# Shaping a minibinder against cytochrome c553

Our target was cytochrome c553 from Mycobacteriaceae.

Target sequence: MTAPSYSAVHARVQNARGRARRHACIDCGRPARQWSYDHADPAELVDARGMEYSTDPTHYDPRCNPCHRAFDSAYRKQGIPRLHALAAELEPQIRAAIAARKEARKASDVLAVEYWDDELERLSAPLRNDPRAERTA

Starting binder: RLVLSYRARYQIQLIHILIRRILEAAAEDAEDGGDDDERDDAEDAIAFLSREKRRILDAARAR

Predicted starting complex, target first:
């Protein structure tokens, strides 16, 4: 049993919603060519090339080929201000936790070291999430 | 061959932004007469972040 391929999923979308070319490109209004993944499915899959896709046809918008490429490129880059904002919030906390753990280690305070190790793990949680996979602002 | 999802690539990008900010903060502290402890803390924070990056890369290799 295997997850459907990227191509198989696009065939599913076409079967469920018709050909994308019957729709205007959601970005520019010219005839669409493909169903473009909106990058918003929490159950998204990743193919062997690293491309994200969804098995749910409601996560696709009609786009012409240039706008599809531009949307995917912009999606890969659109989170840059949010990455910087998140880094600005996390960076001083990570530095403070490192310094506090260092002082606890100097004092041989095993419980404090464990506390700050736990804090560093909590601060690591945003690093494990896709900061650009936000559904709303 | 190592294939990274866009999610993993963005996680690594966040880590790189954090490392750059830590280095910039350490450089500013040195200009203000900062001491060796602040440089050591920056190096320790970077080591922590490098370990998190390695965890992401190791998870991708396990697939």
């Amino acid at each position: 049993m295997t997850a459907p391929s990227y191509s198989a999923v696009h065939a599913r979308v076409q079967n469920a919603r018709g050909r994308a070319r019957r729709h205007a490109c959601i970005d520019c209004g010219r005839p669409a060519r493909q169903w473009s993944y909106d990058h918003a499915d929490p159950a998204e899959l990743v193919d062997a090339r690293g491309m994200e896709y969804s098995t749910d046809p409601t996560h696709y918008d009609p786009r012409c080929n240039p706008c599809h490429r531009a949307f995917d490129s912009a999606y890969r880059k659109q989170g840059i201000p949010r990455l910087h904002a998140l880094a600005a919030e996390l960076e001083p906390q990570i530095r403070a936790a490192i310094a506090a753990r260092k002082e606890a280690r100097k004092a041989s305070d095993v419980l404090a070291v464990e506390y700050w190790d736990d804090e560093l793990e909590r601060l690591s949680a945003p690093l494990r999430n896709d900061p650009r996979a936000e559904r709303t602002a | 061959r190592l294939v990274l999802s866009y999610r993993a690539r963005y996680q690594i990008q966040l880590i790189h932004i954090l490392i750059r900010r830590i280095l910039e903060a350490a450089a500013e502290d040195a200009e203000d007469g900062g001491d060796d402890d602040e440089r050591d803390d920056a190096e320790d924070a970077i080591a922590f972040l490098s370990r998190e990056k390695r965890r992401i890369l190791d998870a991708a290799r396990a697939r």

Every structure and binding outcome here was predicted by computer, not measured.

## 1. L18->R + D44->N

We began with binder L18 resting against target A87, L90 and E91, and D44 grazing target I98. With these replacements, predicted binding went sharply down. No reliable complex emerged, perhaps because arginine brought charge into a largely nonpolar patch.

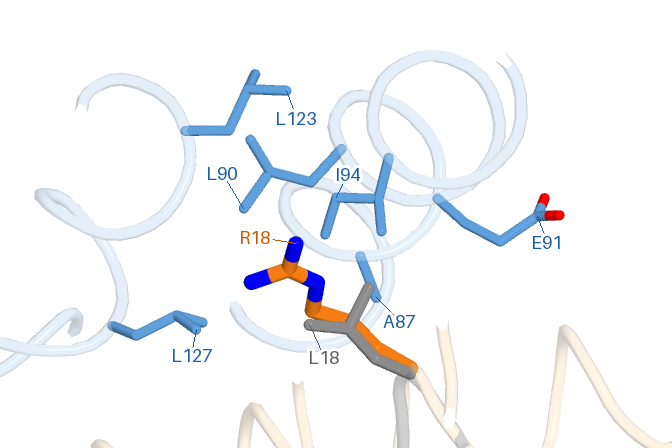
L18->R overlaid near target A87, L90 and E91, with the old side chain gray, the new orange and target residues blue. In every panel, a dashed line is a polar contact in that particular model; the text goes by what most predictions agree on, which may be fewer bonds.

## 2. L4->A + I56->M

Binder L4 had no steady partner, and I56 only brushed target L127. The pair seemed to diminish predicted affinity. The binder shifted and its Q11 reached target N129, while M56 still just brushed L127. These contacts left the loss unexplained.

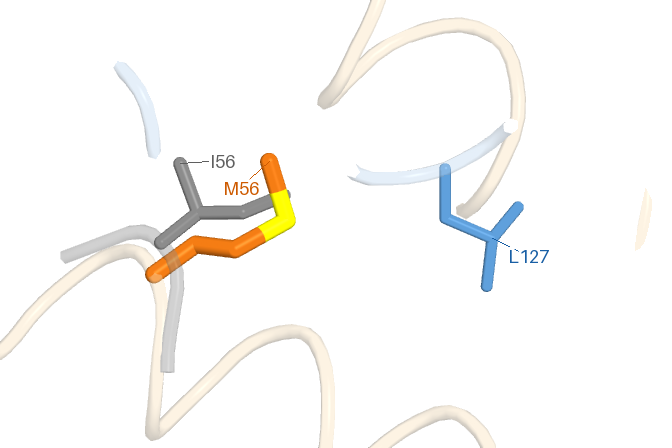
I56->M beside target L127.

## 3. L14->M + D44->E

Binder L14 sat among target L83, L86, A87 and L127, while D44 skimmed I98. Versus the current lead, still our starting design, this mutant was predicted to be the weaker binder. The new glutamate formed salt bridges with target R101 and R105, but M14 lost target A87 and F48 lost target I94. Nonpolar packing may have outweighed the added charge pairs.

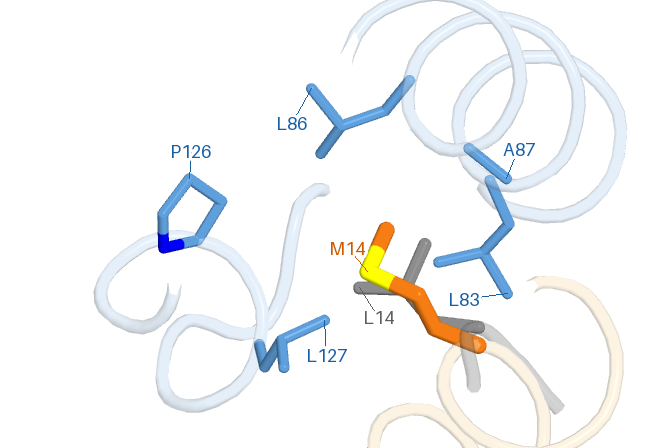
L14->M among target L83, L86, A87 and L127.

## 4. L4->I + D44->S + F48->Y

On the binder's second helix, F48 lay against target I94, I98 and L120; L4 and D44 made little contact. The mutant was expected to fall short of the current lead. Y48 hydrogen-bonded to target S124 and the L120 backbone but left I94 as the binder shifted. Accommodating that hydroxyl possibly cost hydrophobic contact.

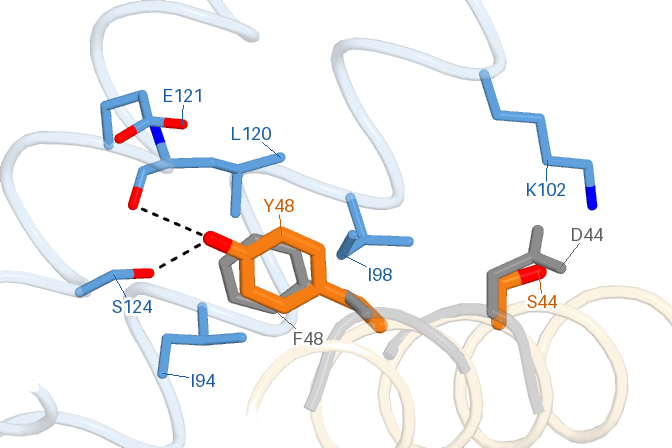
F48->Y + D44->S near target I94, I98, L120 and S124.

## 5. R7->H + L14->F

Binder R7 touched target D130, and L14 occupied the target's leucine cluster. Together, the replacements appeared to disfavor modelled binding. H7 added target N129 and F14 added L90 and P126, yet binder I17 lost target A87 and Y10 lost R132. The bulkier ring may have unsettled its neighbors.

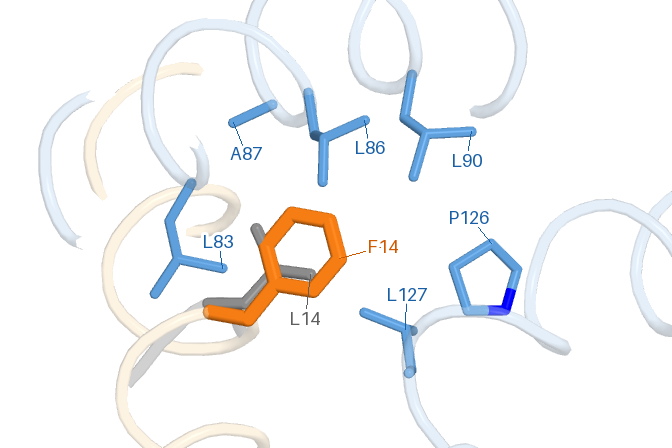
L14->F among target L83, L86, L90 and P126.

## 6. L14->A + L18->V

These first-helix leucines shared target A87 and together covered L83, L86 and L90. Shrinking both was expected to lower affinity. In a shifted complex, A14 kept only target L83 and L127, and V18 traded L90 for L127. The shorter side chains probably underfilled this greasy surface.

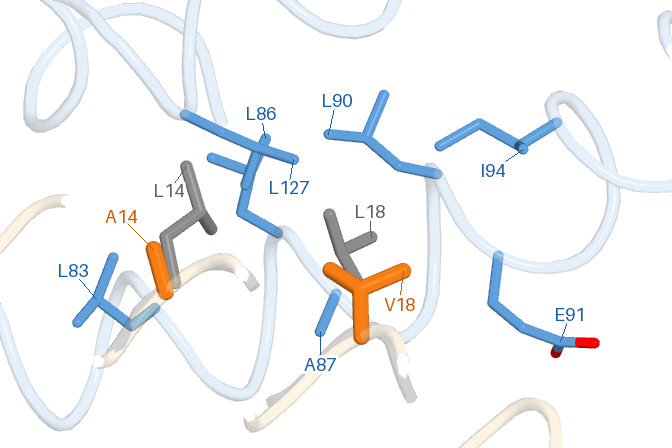
L14->A + L18->V facing target L83, A87, L90 and L127.

## 7. I22->N + E52->D

Binder I22 leaned on target E91 and R95; binder E52 touched target L127 and paired with R128. Here computed binding dropped steeply, leaving no dependable arrangement. Asparagine may have been too polar for that packing, or aspartate too short.

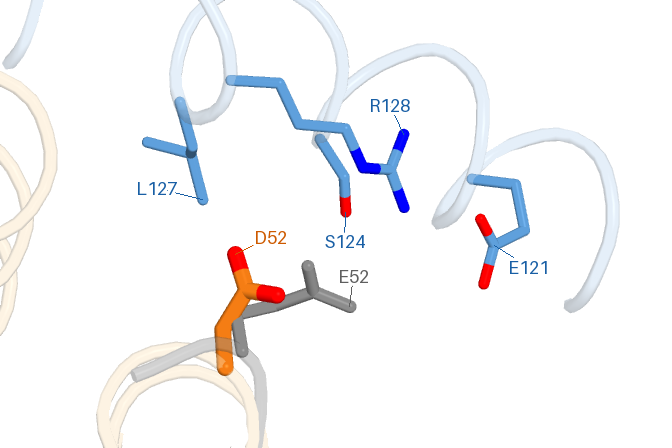
Binder E52->D overlaid near target E121, L127 and R128.

## 8. Y6->E + Y10->T + I56->F

Binder Y6 met target E52, Y10 met target R132, and I56 was peripheral. This trio seemed to reduce predicted affinity. E6 formed a salt bridge with target R76, and F56 stayed marginal. T10 reached target L83 while binder Q13 lost it, so the shifted binder may simply have made poor trades.

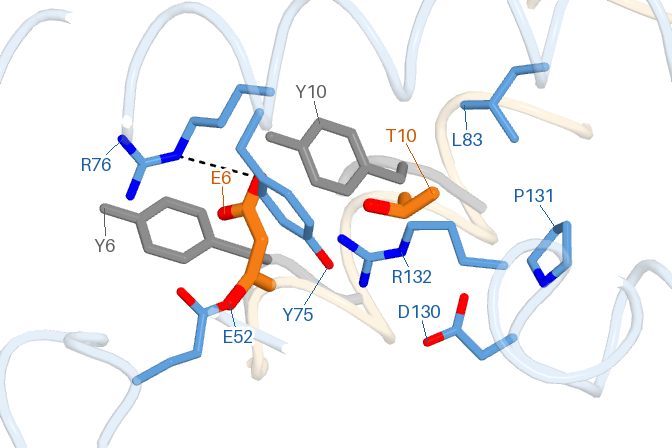
Y6->E + Y10->T with target E52, R76, L83 and R132.

## 9. Y10->Q + Q11->N

Binder Y10 lay on target R132, while Q11 contacted L127 and R128, hydrogen-bonding to the latter's backbone. Versus the current lead, this mutant was modelled as the stronger binder, and we carried both replacements forward. N11 bonded to the target's L127 backbone instead, Q10 made only glancing contacts, and binder R7 paired with target E44. The shorter amide perhaps fitted better, though either replacement could have been responsible.

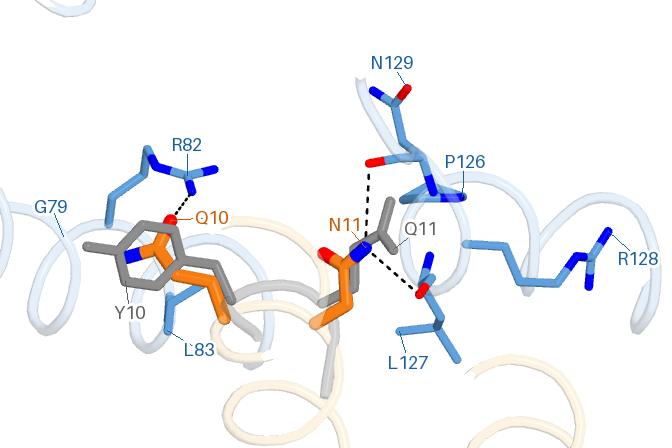
Y10->Q + Q11->N near target L83, L127 and R128.

## 10. L4->F + R51->W

Binder L4 grazed target G50, and R51 sat near the like-charged target R101. Given two new aromatics, the mutant was expected to fall far short of the current lead. It found no convincing placement; added bulk may have overwhelmed any relief from repulsion.

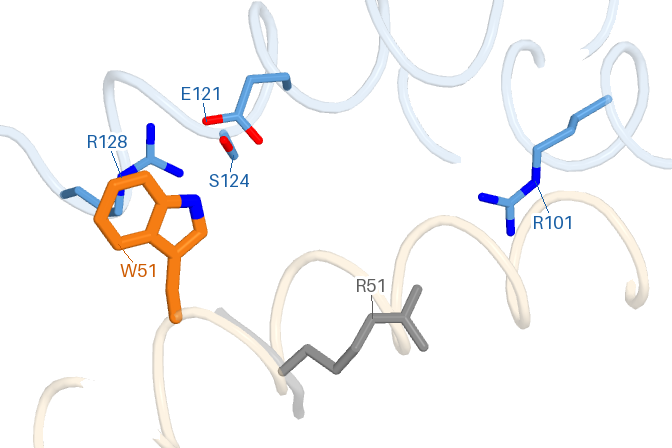
R51->W overlaid near target R101, E121 and R128.

## 11. D40->T + D41->H + A59->G

Binder D41 touched target A99 and paired with K102, which D40 brushed; A59 had no steady partner. Collectively, the replacements appeared strongly unfavorable to predicted binding, and no trustworthy complex formed. Removing two acids near a lysine could have hurt, as could a helix-loosening glycine.

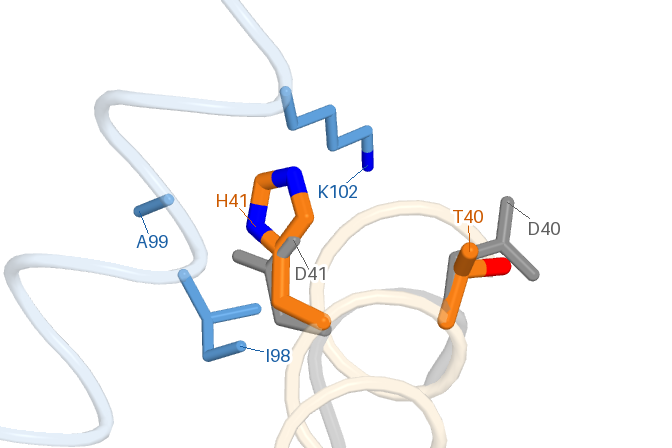
D40->T + D41->H overlaid near target I98, A99 and K102.

## 12. R1->S + Q13->I + E24->R

Of these binder residues, only Q13 had a steady partner, target L83. The replacements were expected to raise affinity, and all three entered the current lead. The binder shifted, with I13 nestling against target F71, I80 and L83, while S1 and R24 hardly made contact. That hydrophobic gain was a plausible cause, though never isolated.

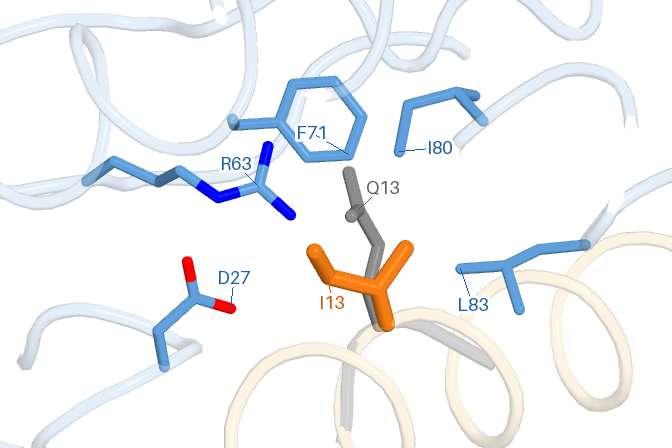
Q13->I with target F71, I80 and L83.

## 13. N11->Q + L18->I + K53->E

Binder N11 bonded to the target's L127 backbone, L18 touched target A87, L90, E91 and I94, and K53 skimmed target I26. With this trio, predicted binding went far down. No reliable contacts remained to explain it, although isoleucine's branching near the backbone may have fitted poorly, as valine's might have earlier.

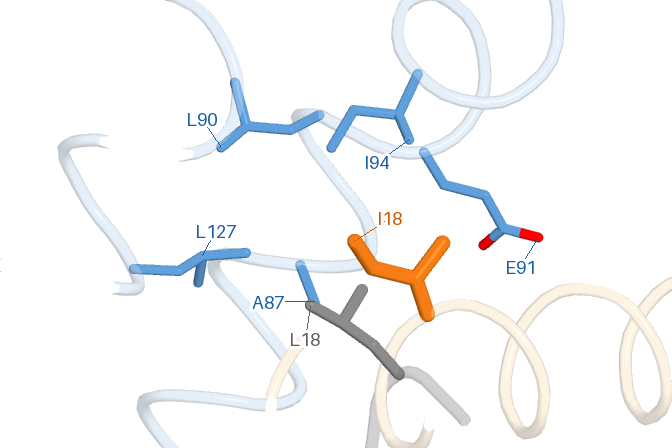
L18->I among target A87, L90, E91 and I94.

## 14. L2->W + A45->L

Binder L2 rested on target C28, and A45 on target I98. Enlarging both seemed to diminish computed affinity greatly. W2 added target R30 and L45 added I94 and R95, but binder L18, I22 and D41 each lost a partner. Leucine at 45 may have acted as a wedge.

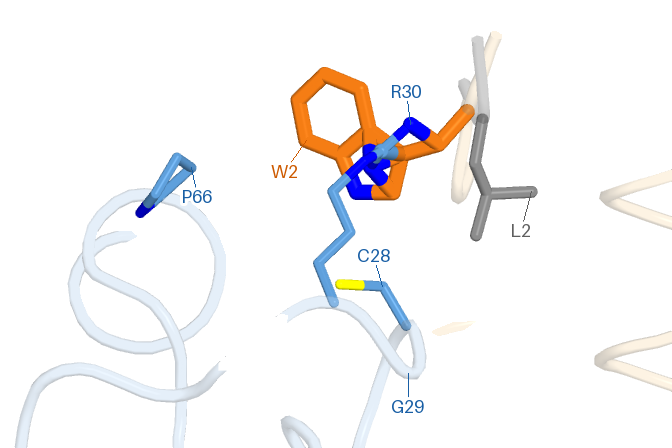
L2->W beside target C28 and R30.

## 15. E52->Y + R63->I

Binder E52 lay against target S124 and L127, near the like-charged E121; R63 was unengaged. Versus the current lead, this was predicted to be a far weaker binder. It had no credible docking, possibly because tyrosine was too large there.

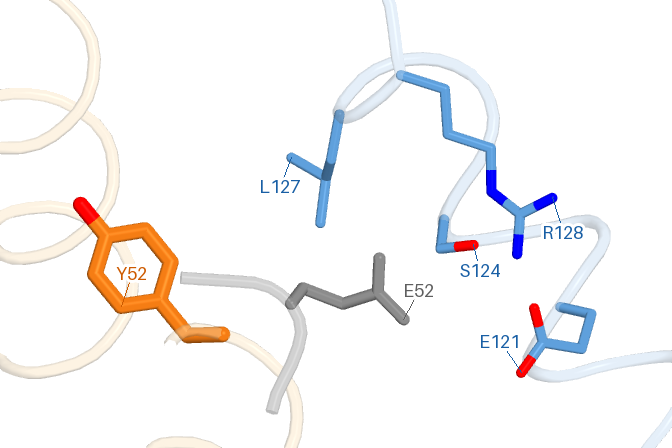
Binder E52->Y overlaid near target E121, S124 and L127.

## 16. I22->F + E52->Q

We returned to binder I22, on target E91 and R95, and binder E52, near target E121. This mutant was expected to surpass the current lead in binding, and both replacements stayed. F22 added target I94, Q52 kept S124 and L127, and binder R55 and I56 settled against target R128, although N11 lost its hydrogen bond. Better packing, less repulsion or both probably helped.

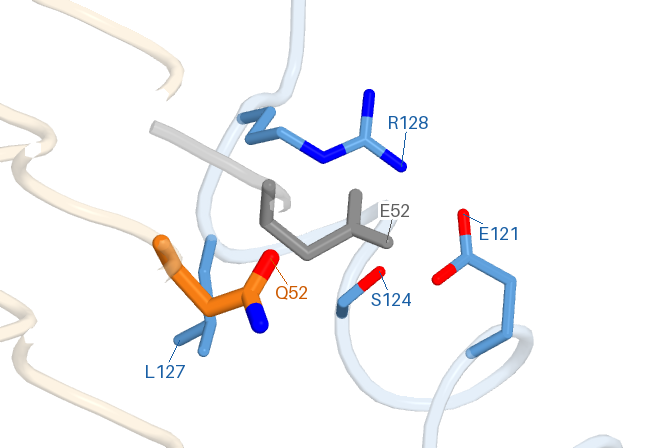
Binder E52->Q near target E121, S124, L127 and R128.

## 17. L4->A + L14->H + I56->L

Binder L14 still filled the leucine cluster, I56 touched target R128, and L4 brushed target D27 and C28. As a set, the replacements appeared to disfavor modelled binding severely. H14 lost target L83 and L127, while A4 and L56 held nothing steadily. A polar ring likely suited that cluster badly.

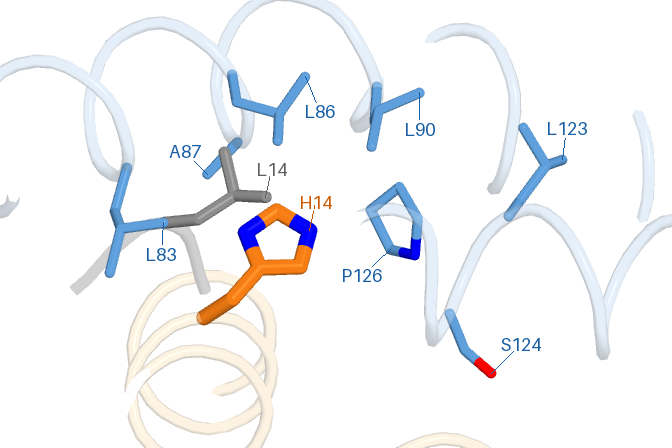
L14->H among target L83, L86, A87 and P126.

## 18. Y6->R + D41->N

Binder Y6 now lacked a steady partner, while D41 touched target I98 and paired with K102. The replacements were expected to leave affinity about intact, and were not kept. R6 approached the like-charged target K77; N41 retained I98 without the salt bridge, suggesting that this bridge was dispensable.

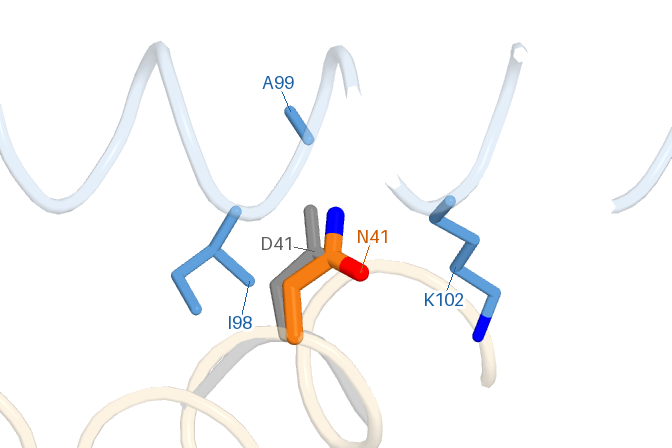
D41->N beside target I98, A99 and K102.

## 19. Y6->R + R7->P

Binder Y6 was unengaged, and R7 only skimmed target N129 and P131. Predicted binding essentially stayed put, as did the current lead. Binder R6 and Q10 reached target Q78, and P7 grazed D130. Proline was perhaps tolerated because it sat near the helix's start.

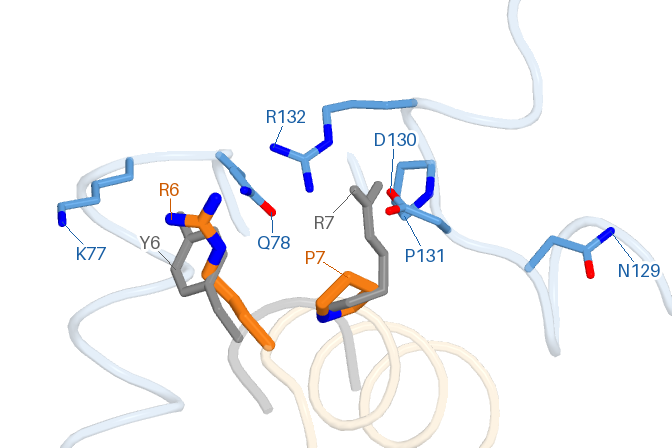
Y6->R + R7->P near target Q78, N129 and D130.

## What this target wanted

The best design was mutant 16, predicted to bind far better than the start. It carried R1->S + Y10->Q + Q11->N + Q13->I + I22->F + E24->R + E52->Q.

Final binder: SLVLSYRARQNIILIHILIRRFLRAAAEDAEDGGDDDERDDAEDAIAFLSRQKRRILDAARAR

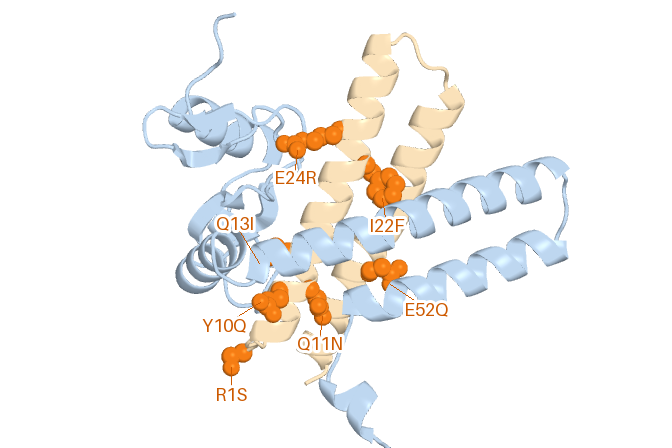
The final complex, with the target pale blue, the binder pale orange and changed side chains as orange spheres.

So what did the predictions favor? First, a hydrophobic stripe on the binder's first helix: I13, L14, I15, I17, L18 and F22, covering target F71, L83, L86, A87, I94 and L127. On the second helix, they favored nonpolar F48 against target I94 and L120. Neutral amides at binder 11 and 52 suited the surface around target L127. Salt bridges lined the edges, from binder R21 to target E91, D37 to K102 and K106, and R55 to E121.

They argued against replacing binder L14 or L18, making 22 or 48 more polar, or adding bulk at 45, 51 or 52. Because replacements always came in groups, those lessons remained inferences. Still, extra contacts repeatedly failed to improve predicted binding when established packing gave way.